Biochemist: We start with a 67-residue minibinder against a bacterial acyl carrier protein.

Target: MDNQEIQNQVFAIISEKLDKKVSEISEKLNKNVSEISLMNDLGADSLDSVELVMGLEEKFDISIEDEKVEELKTIGDIVSYISANITTKG

Starting binder: PPPSPSAEAIRQIVELAGNVGERYPELRDEAFGAVGRVLARPGLDDRQARTAFIRAVMEILRRHRAQ

Structure prediction before any mutation:
């Protein structure tokens, strides 16, 4: 699975969990999508972040370490983490 | 004596627990019980305490979703 496909799936999950259209927010903020902050730009609270991580684990069939949850603050952080961890899944 | 989490780390943990209780009122007591258990553990610094609580919340939510 390449990074573009991962990014598309991450967008879908984030949009669904936060009830937001990430691409429209990116355009309105004049920001690269990877720089969009879950809390600052999309209005996610701390529980939204936890639930998003759980949804990502289910979608990609991976395990996200508890220590990483608070480190995944932007869409770019999420895509990078998933890319690295999908390649190690057997 | 072992270190304890800072006031800011405790506030962040309590905030997450409060968000759980607000979104899932039936889980409020369990979420705040988990706060107490995490903060009672000796030797946790801020990051360890936040990580332990995040884990506890994920476990609570996973059980809730399986029902």
């Amino acid at each position: 699975m390449d990074n573009q496909e991962i990014q598309n799936q991450v967008f879908a999950i984030i949009s669904e969990k936060l009830d937001k259209k990430v691409s429209e927010i990116s355009e309105k903020l004049n920001k690269n999508v990877s720089e969009i902050s879950l809390m600052n730009d999309l209005g996610a609270d701390s529980l939204d972040s936890v639930e998003l991580v759980m949804g990502l684990e289910e979608k990609f069939d991976i395990s996200i370490e508890d220590e990483k949850v608070e480190e995944l603050k932007t869409i770019g952080d999420i895509v990078s983490y998933i890319s690295a961890n999908i390649t190690t899944k057997g | 004596p072992p270190p304890s989490p800072s006031a800011e780390a405790i506030r962040q943990i309590v905030e997450l627990a409060g968000n759980v209780g607000e979104r899932y009122p039936e889980l409020r007591d369990e979420a705040f019980g988990a706060v107490g258990r995490v903060l009672a553990r000796p030797g946790l610094d801020d990051r360890q305490a936040r990580t332990a609580f995040i884990r506890a919340v994920m476990e609570i939510l996973r059980r809730h979703r399986a029902q």

How does it sit?

Structural biologist: The binder's first helix and the following loop cover the target's Ser46, Leu47 and nearby carboxylates. Its third helix lies across the target's hydrophobic Val50, Val53, Met54 and Val69, with arginines reaching the surrounding acidic residues. Structures and outcomes alike are computed here, with no assay behind them.

Biochemist: That design is our incumbent, the best so far. Its Glu15, in the first helix, only grazes the target's Ser46. How would binding shift with E15P?

Structural biologist: It is predicted to weaken. Pro15 makes no lasting contact, and the binder's Leu16 and Met58 both lose the target's Val50. Proline lacks a backbone hydrogen-bond donor, so it probably distorts the helix.

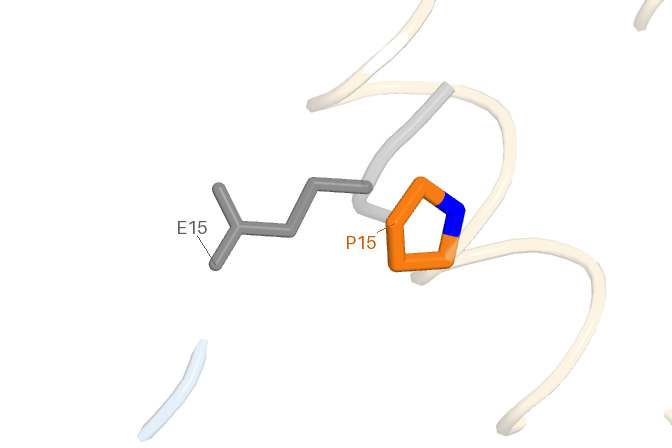
E15P, with the old side chain gray and the new one orange; target residues, blue in close-ups, are too distant to appear here. In every panel, a dashed line is a polar contact in that particular model; the text follows the consensus of the predictions, so the two can differ.

Biochemist: In the third helix, Met58 rests against the target's Val50, Val53, Met54 and Val69. How do you rate M58L?

Structural biologist: Most likely neutral for predicted binding. Leucine keeps the target's Val50 and Met54, which suggests that methionine's reach to the other valines adds little.

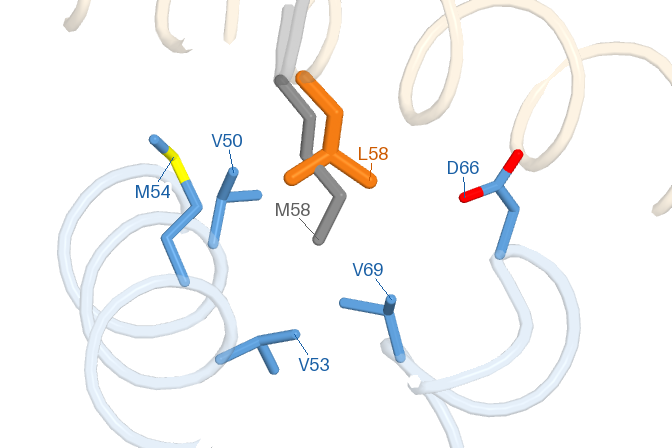
M58L among the target's Val50, Val53, Met54, Asp66 and Val69.

Biochemist: Near that helix's end, Arg65 pairs with the target's Glu51 and touches Met54, but lies near its positive Lys17. Does R65H tighten or loosen the modelled complex?

Structural biologist: Neither appreciably. Histidine just brushes the target's Glu51 and Met54. Relief of repulsion may offset the lost salt bridge, or this position may matter little.

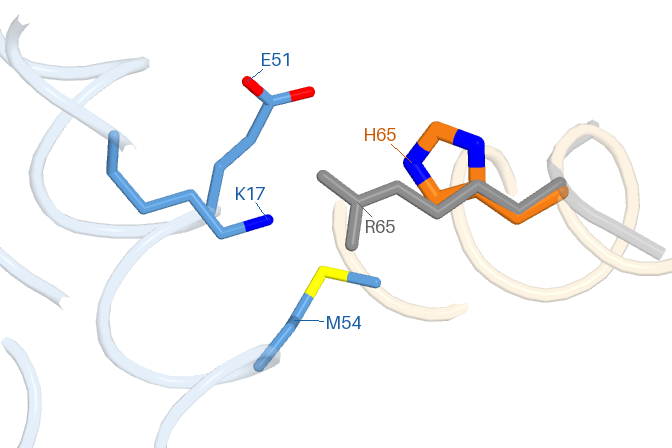
R65H beside the target's Lys17, Glu51 and Met54.

Biochemist: Also in the third helix, Ile54 contacts the target's Val69 and Glu70, and Leu61 meets the target's Met54. Would I54T with L61Y be a gain or a loss?

Structural biologist: A large predicted loss, leaving no reliable pose to inspect. Threonine offers less hydrophobic surface and tyrosine may crowd the interface, but either mutation could be responsible.

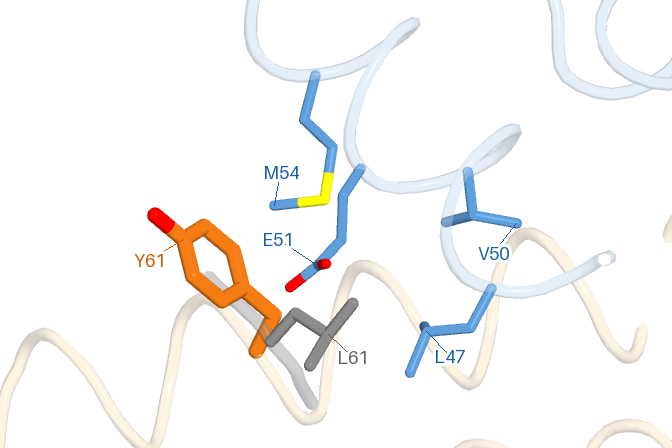
L61Y, with the variant overlaid on the incumbent's pose, near the target's Leu47, Val50, Glu51 and Met54.

Biochemist: Asn19, in the binder's first helix, hydrogen-bonds to the target's Ser46 and leans on Leu47. What would N19L do to binding?

Structural biologist: The prediction is essentially no shift. Leucine lies against the target's Asp45 and Leu47, while the hydrogen bond goes and the binder's Leu16 loses the target's Val50. Added hydrophobic contact may compensate.

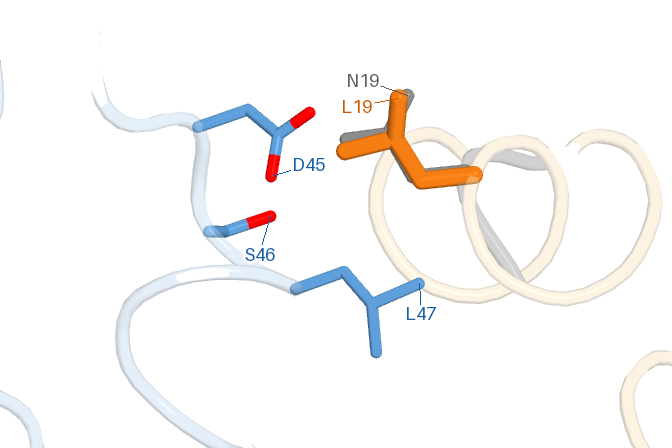
N19L beside the target's Asp45, Ser46 and Leu47.

Biochemist: Rate N19Y at that same asparagine, together with R62N. The third helix's Arg62 forms a salt bridge with the target's Glu57.

Structural biologist: Very harmful, by the prediction, and the binder's placement becomes uncertain. Tyrosine might be too bulky where leucine fits, or asparagine might serve the third helix poorly; this variant cannot separate the two.

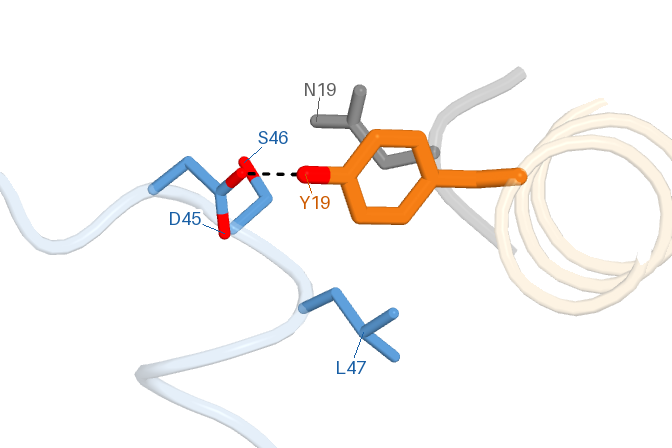
N19Y with the target's Asp45, Ser46 and Leu47.

Biochemist: The first helix's Arg23 bridges to the target's Asp45, Asp48 and Glu51 and lies on Leu47. Does R23A tighten or loosen the complex when combined with L61E, at the leucine touching the target's Met54?

Structural biologist: It loosens the modelled complex greatly, and no dependable arrangement emerges. Removing a positive charge from an acidic cluster and adding a negative one beside a hydrophobic patch are both plausible causes.

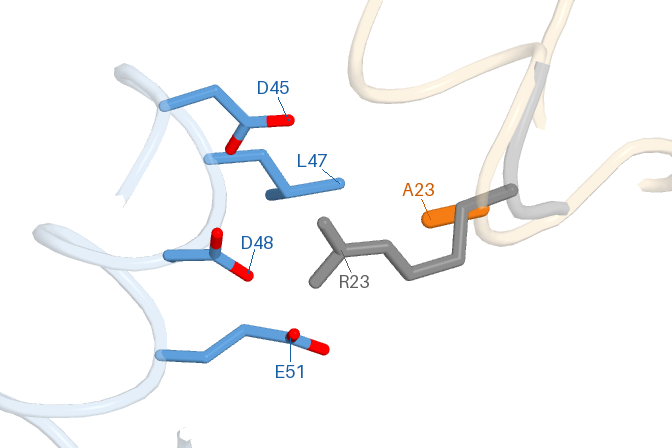
R23A, with the variant overlaid on the incumbent's pose, near the target's Asp45, Leu47, Asp48 and Glu51.

Biochemist: The binder's loop residue Tyr24 touches the target's Leu47 and hydrogen-bonds to Glu51. The third helix's Arg55 lies against the target's Asp66, forming a salt bridge. Is Y24K with R55Y a gain or a loss?

Structural biologist: A loss in predicted binding. Lys24 pairs with the target's Glu51 but leaves Leu47, and Tyr55 touches the target's Asp66 without charge pairing. The binder's Met58 also loses the target's Val50 and Val53. The new salt bridge apparently cannot cover those losses.

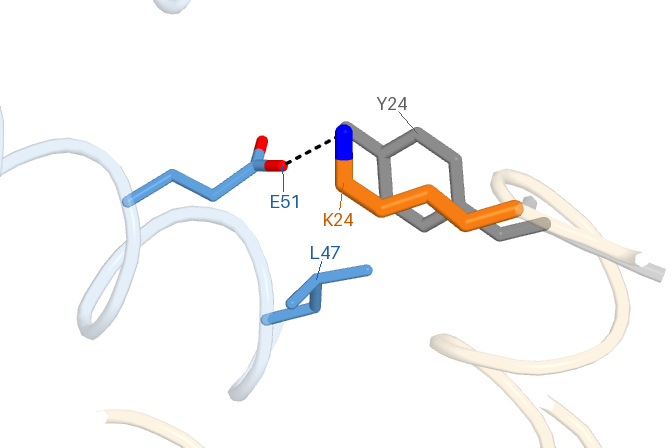
Y24K beside the target's Leu47 and Glu51.

Biochemist: How would binding respond to R62V alone, removing the bridge to the target's Glu57?

Structural biologist: It is expected to stay about level. Valine merely skims the target's Met54, so that bridge looks dispensable. This casts suspicion on N19Y in the earlier pair, though asparagine and valine need not behave alike.

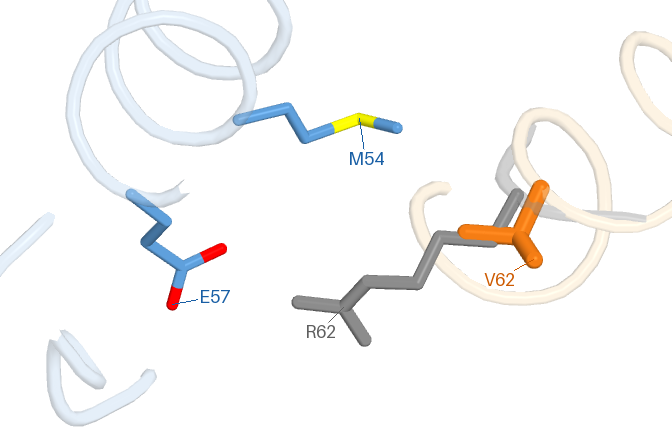
R62V near the target's Met54 and Glu57.

Biochemist: How do you rate R65A, trimming away the arginine beside the target's Glu51, Met54 and Lys17?

Structural biologist: Most likely neutral in the model. Alanine has no persistent target contact. As with histidine, the binder seems to get little net benefit from this side chain.

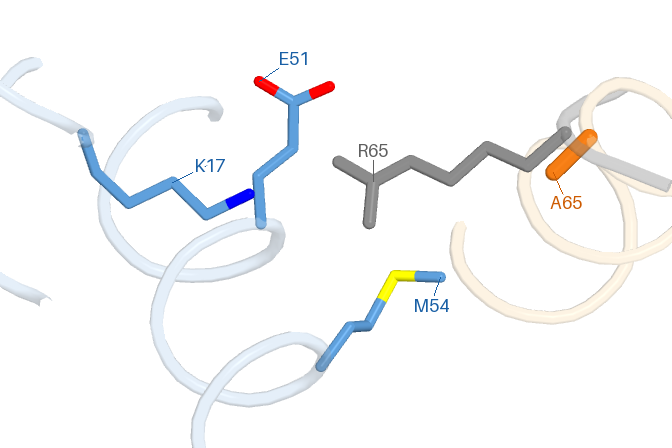
R65A with the target's Lys17, Glu51 and Met54.

Biochemist: The binder's Val57, in the third helix, scarcely reaches the target's Leu47 and Val50. Does V57L tighten or loosen things?

Structural biologist: It loosens the modelled complex. Leucine finds no stable contact, and the binder's Leu16 and Met58 both come off the target's Val50. Perhaps the extra bulk disturbs how the binder's helices fit together.

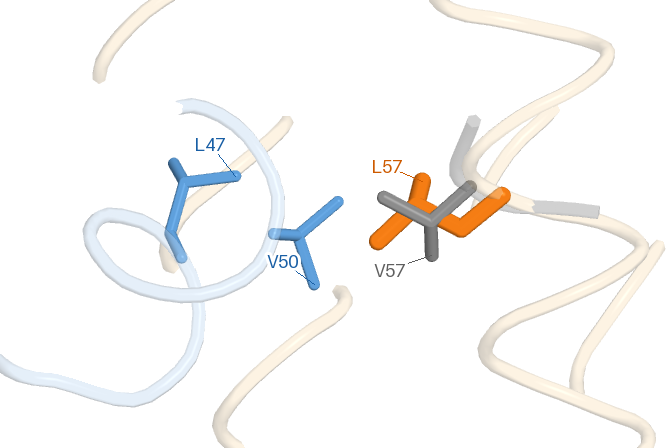
V57L near the target's Leu47 and Val50.

Biochemist: Would R23N with R65I be a gain or a loss? Both arginines pair with the target's Glu51, and Arg23 also engages its Asp45, Leu47 and Asp48.

Structural biologist: A large computed loss, with no trustworthy pose. Since position 65 tolerates histidine and alanine, losing Arg23 is the likelier cause, although neither mutation appears alone.

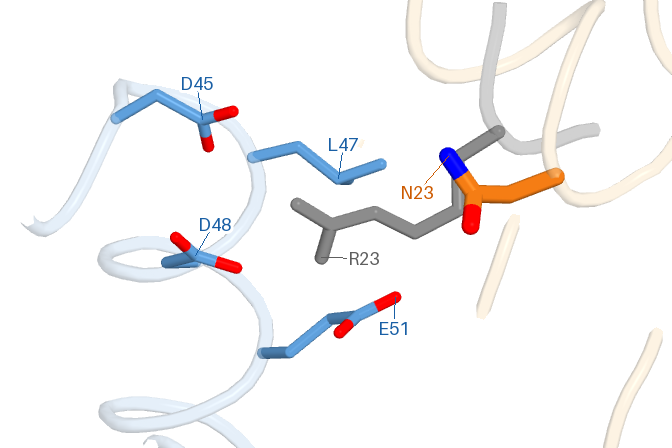
R23N with the target's Asp45, Leu47, Asp48 and Glu51.

Biochemist: The third helix's Ala56 has no regular target contact, while Met58 occupies the target's patch of Val50, Val53, Met54 and Val69. How would binding shift with A56D and M58R?

Structural biologist: It is predicted to strengthen greatly, and this variant becomes the incumbent. Arg58 keeps the target's Val50, Met54 and Val69, bridges to its Glu57 and Asp66, and hydrogen-bonds to its Ile64 backbone. The binder's Arg55 and Arg62 give up their bridges to those acids. Arginine plausibly suits the site because its hydrocarbon stem covers the patch while its charged tip reaches the rim. Asp56 stays clear of the target, though it could contribute indirectly.

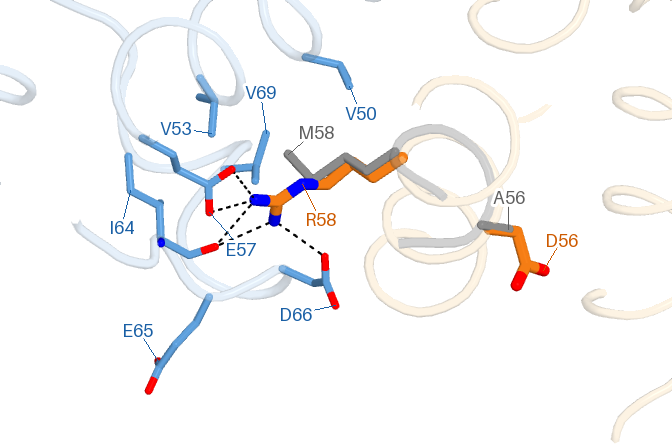
M58R and A56D, with target residues including Val50, Glu57, Ile64, Asp66 and Val69.

Biochemist: With both mutations carried forward, the binder's Arg55 simply rests against the target's Asp66. How do you rate R55L?

Structural biologist: Very harmful to predicted binding. Leucine still touches that aspartate, so the contacts don't explain it. Longer-range attraction to the acidic target may matter.

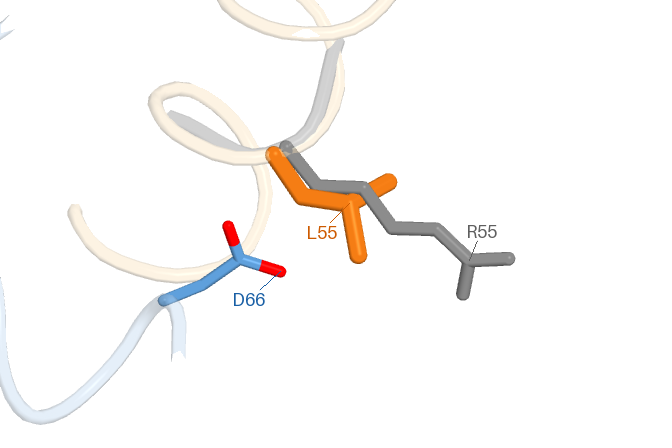
R55L beside the target's Asp66.

Biochemist: Take N19L with R58M. Asn19 now touches the target's Asp45, Ser46 and Leu47, and Arg58 spans the hydrophobic patch and its acidic rim. Tighter or looser?

Structural biologist: Much looser in the model. Leu19 keeps the target's Asp45 and Leu47 without the Ser46 hydrogen bond, and Met58 holds only the target's Met54. The binder's Arg55 and Arg62 regain their bridges, but its Leu16, Tyr24 and Arg65 lose contacts. N19L was neutral earlier, so losing Arg58 probably dominates.

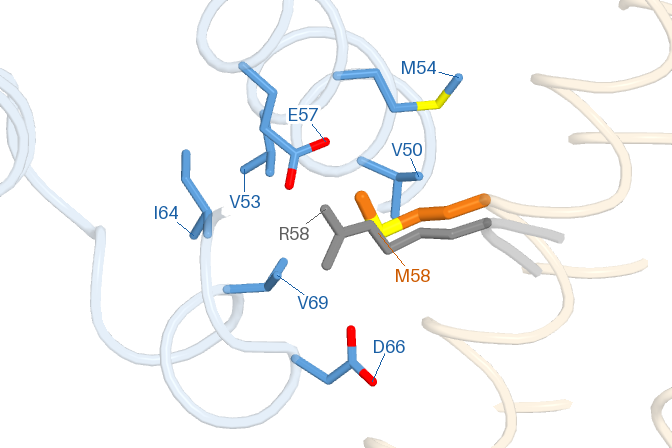
R58M among target residues including Val50, Met54, Glu57, Ile64 and Asp66.

Biochemist: The incumbent's Ile54 sits against the target's Val69. Would I54H be a gain or a loss?

Structural biologist: A predicted loss. Histidine only grazes the target's Val50, Asp66, Val69 and Glu70, and the binder's Arg50 stops packing against that glutamate. A flat, polar ring probably fills this spot less well than isoleucine.

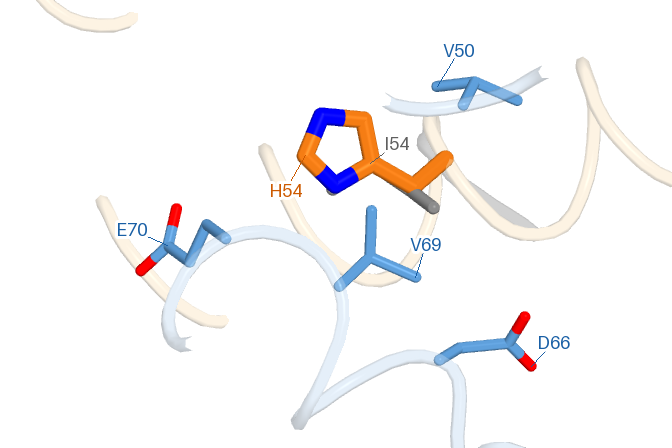
I54H near the target's Val50, Asp66, Val69 and Glu70.

Biochemist: How would binding change with R58K? The arginine touches the target's Val50, Met54 and Val69, and bonds to its Glu57, Asp66 and Ile64 backbone.

Structural biologist: It is expected to weaken. Lysine keeps those polar interactions but loses the target's Val50 and Val69. The binder's Arg62 regains its bridge, while its Arg50 loses packing with the target's Glu70. Charge alone seems insufficient, and arginine's larger head may fill the site better.

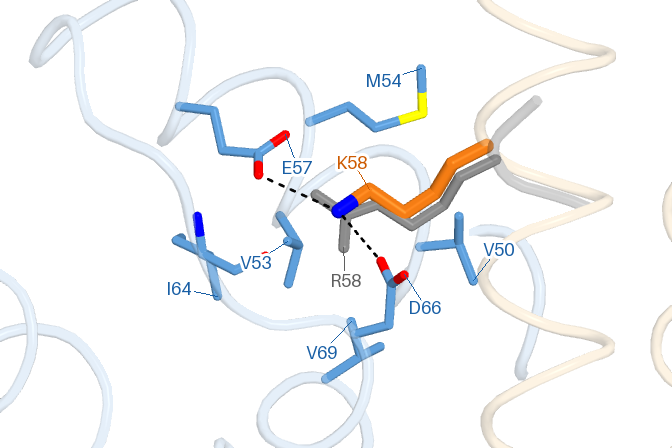
R58K among target residues including Val50, Met54, Glu57, Asp66 and Val69.

Biochemist: Pro1, in the binder's N-terminal loop, has no sustained contact with the target. How do you rate P1S?

Structural biologist: Most likely beneficial for predicted binding, so it joins the incumbent. Serine makes no sustained contact either, and the interface offers no clear explanation.

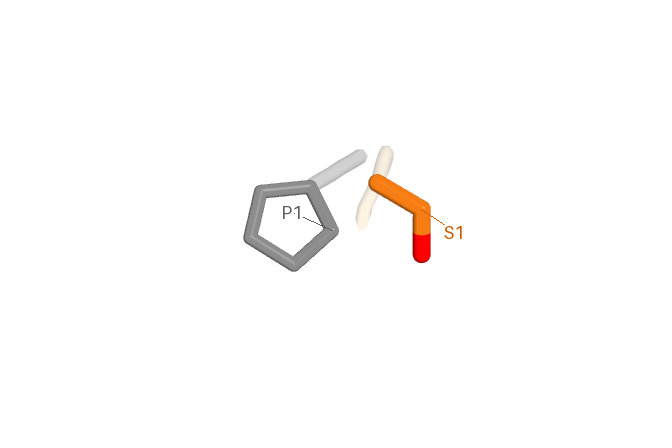
P1S, with the previous binder overlaid on the new pose and no target residue near enough to draw.

Biochemist: Which design is best overall?

Structural biologist: The one carrying P1S, A56D and M58R. It is predicted to bind far better than the start, with a confidently modelled interface.

Final binder: SPPSPSAEAIRQIVELAGNVGERYPELRDEAFGAVGRVLARPGLDDRQARTAFIRDVREILRRHRAQ

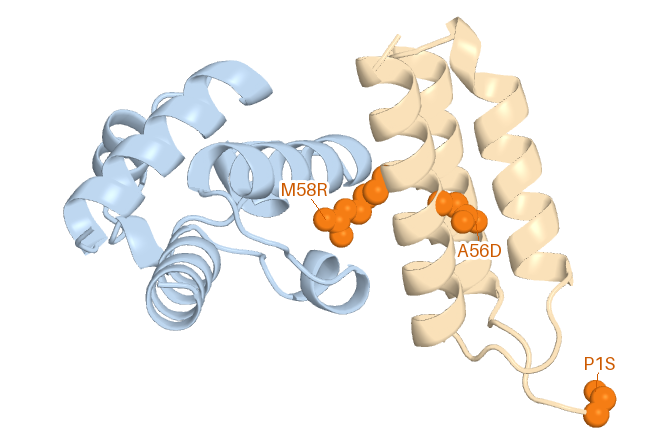
The final complex, with the target pale blue, the binder pale orange and the side chains that differ from the start as orange spheres.

Biochemist: So what does this target want from a binder?

Structural biologist: The predictions favor hydrophobic cover for the target's Leu47, Val50, Met54 and Val69, bordered by well-placed positive charges. The clearest case is arginine at binder position 58, which combines packing with bonds to the target's Glu57, Asp66 and Ile64 backbone. They also favor keeping the binder's Arg55 beside the target's Asp66, and a branched hydrophobic residue like isoleucine at binder position 54. The binder's Arg23, facing the acidic cluster, looks important, and its Tyr24 and Leu61 may be too, though that evidence comes from paired mutations. Its Leu16 and Val20 supply further hydrophobic cover, but no variant changes them.

Binder positions 62 and 65 tolerate some uncharged replacements, and 19 accepts leucine, so not every polar contact is needed. The predictions argue against proline within the first helix, extra bulk at 57, polar residues at 54, and exchanging Arg58 for a side chain that offers mainly its charge or only its hydrophobic surface.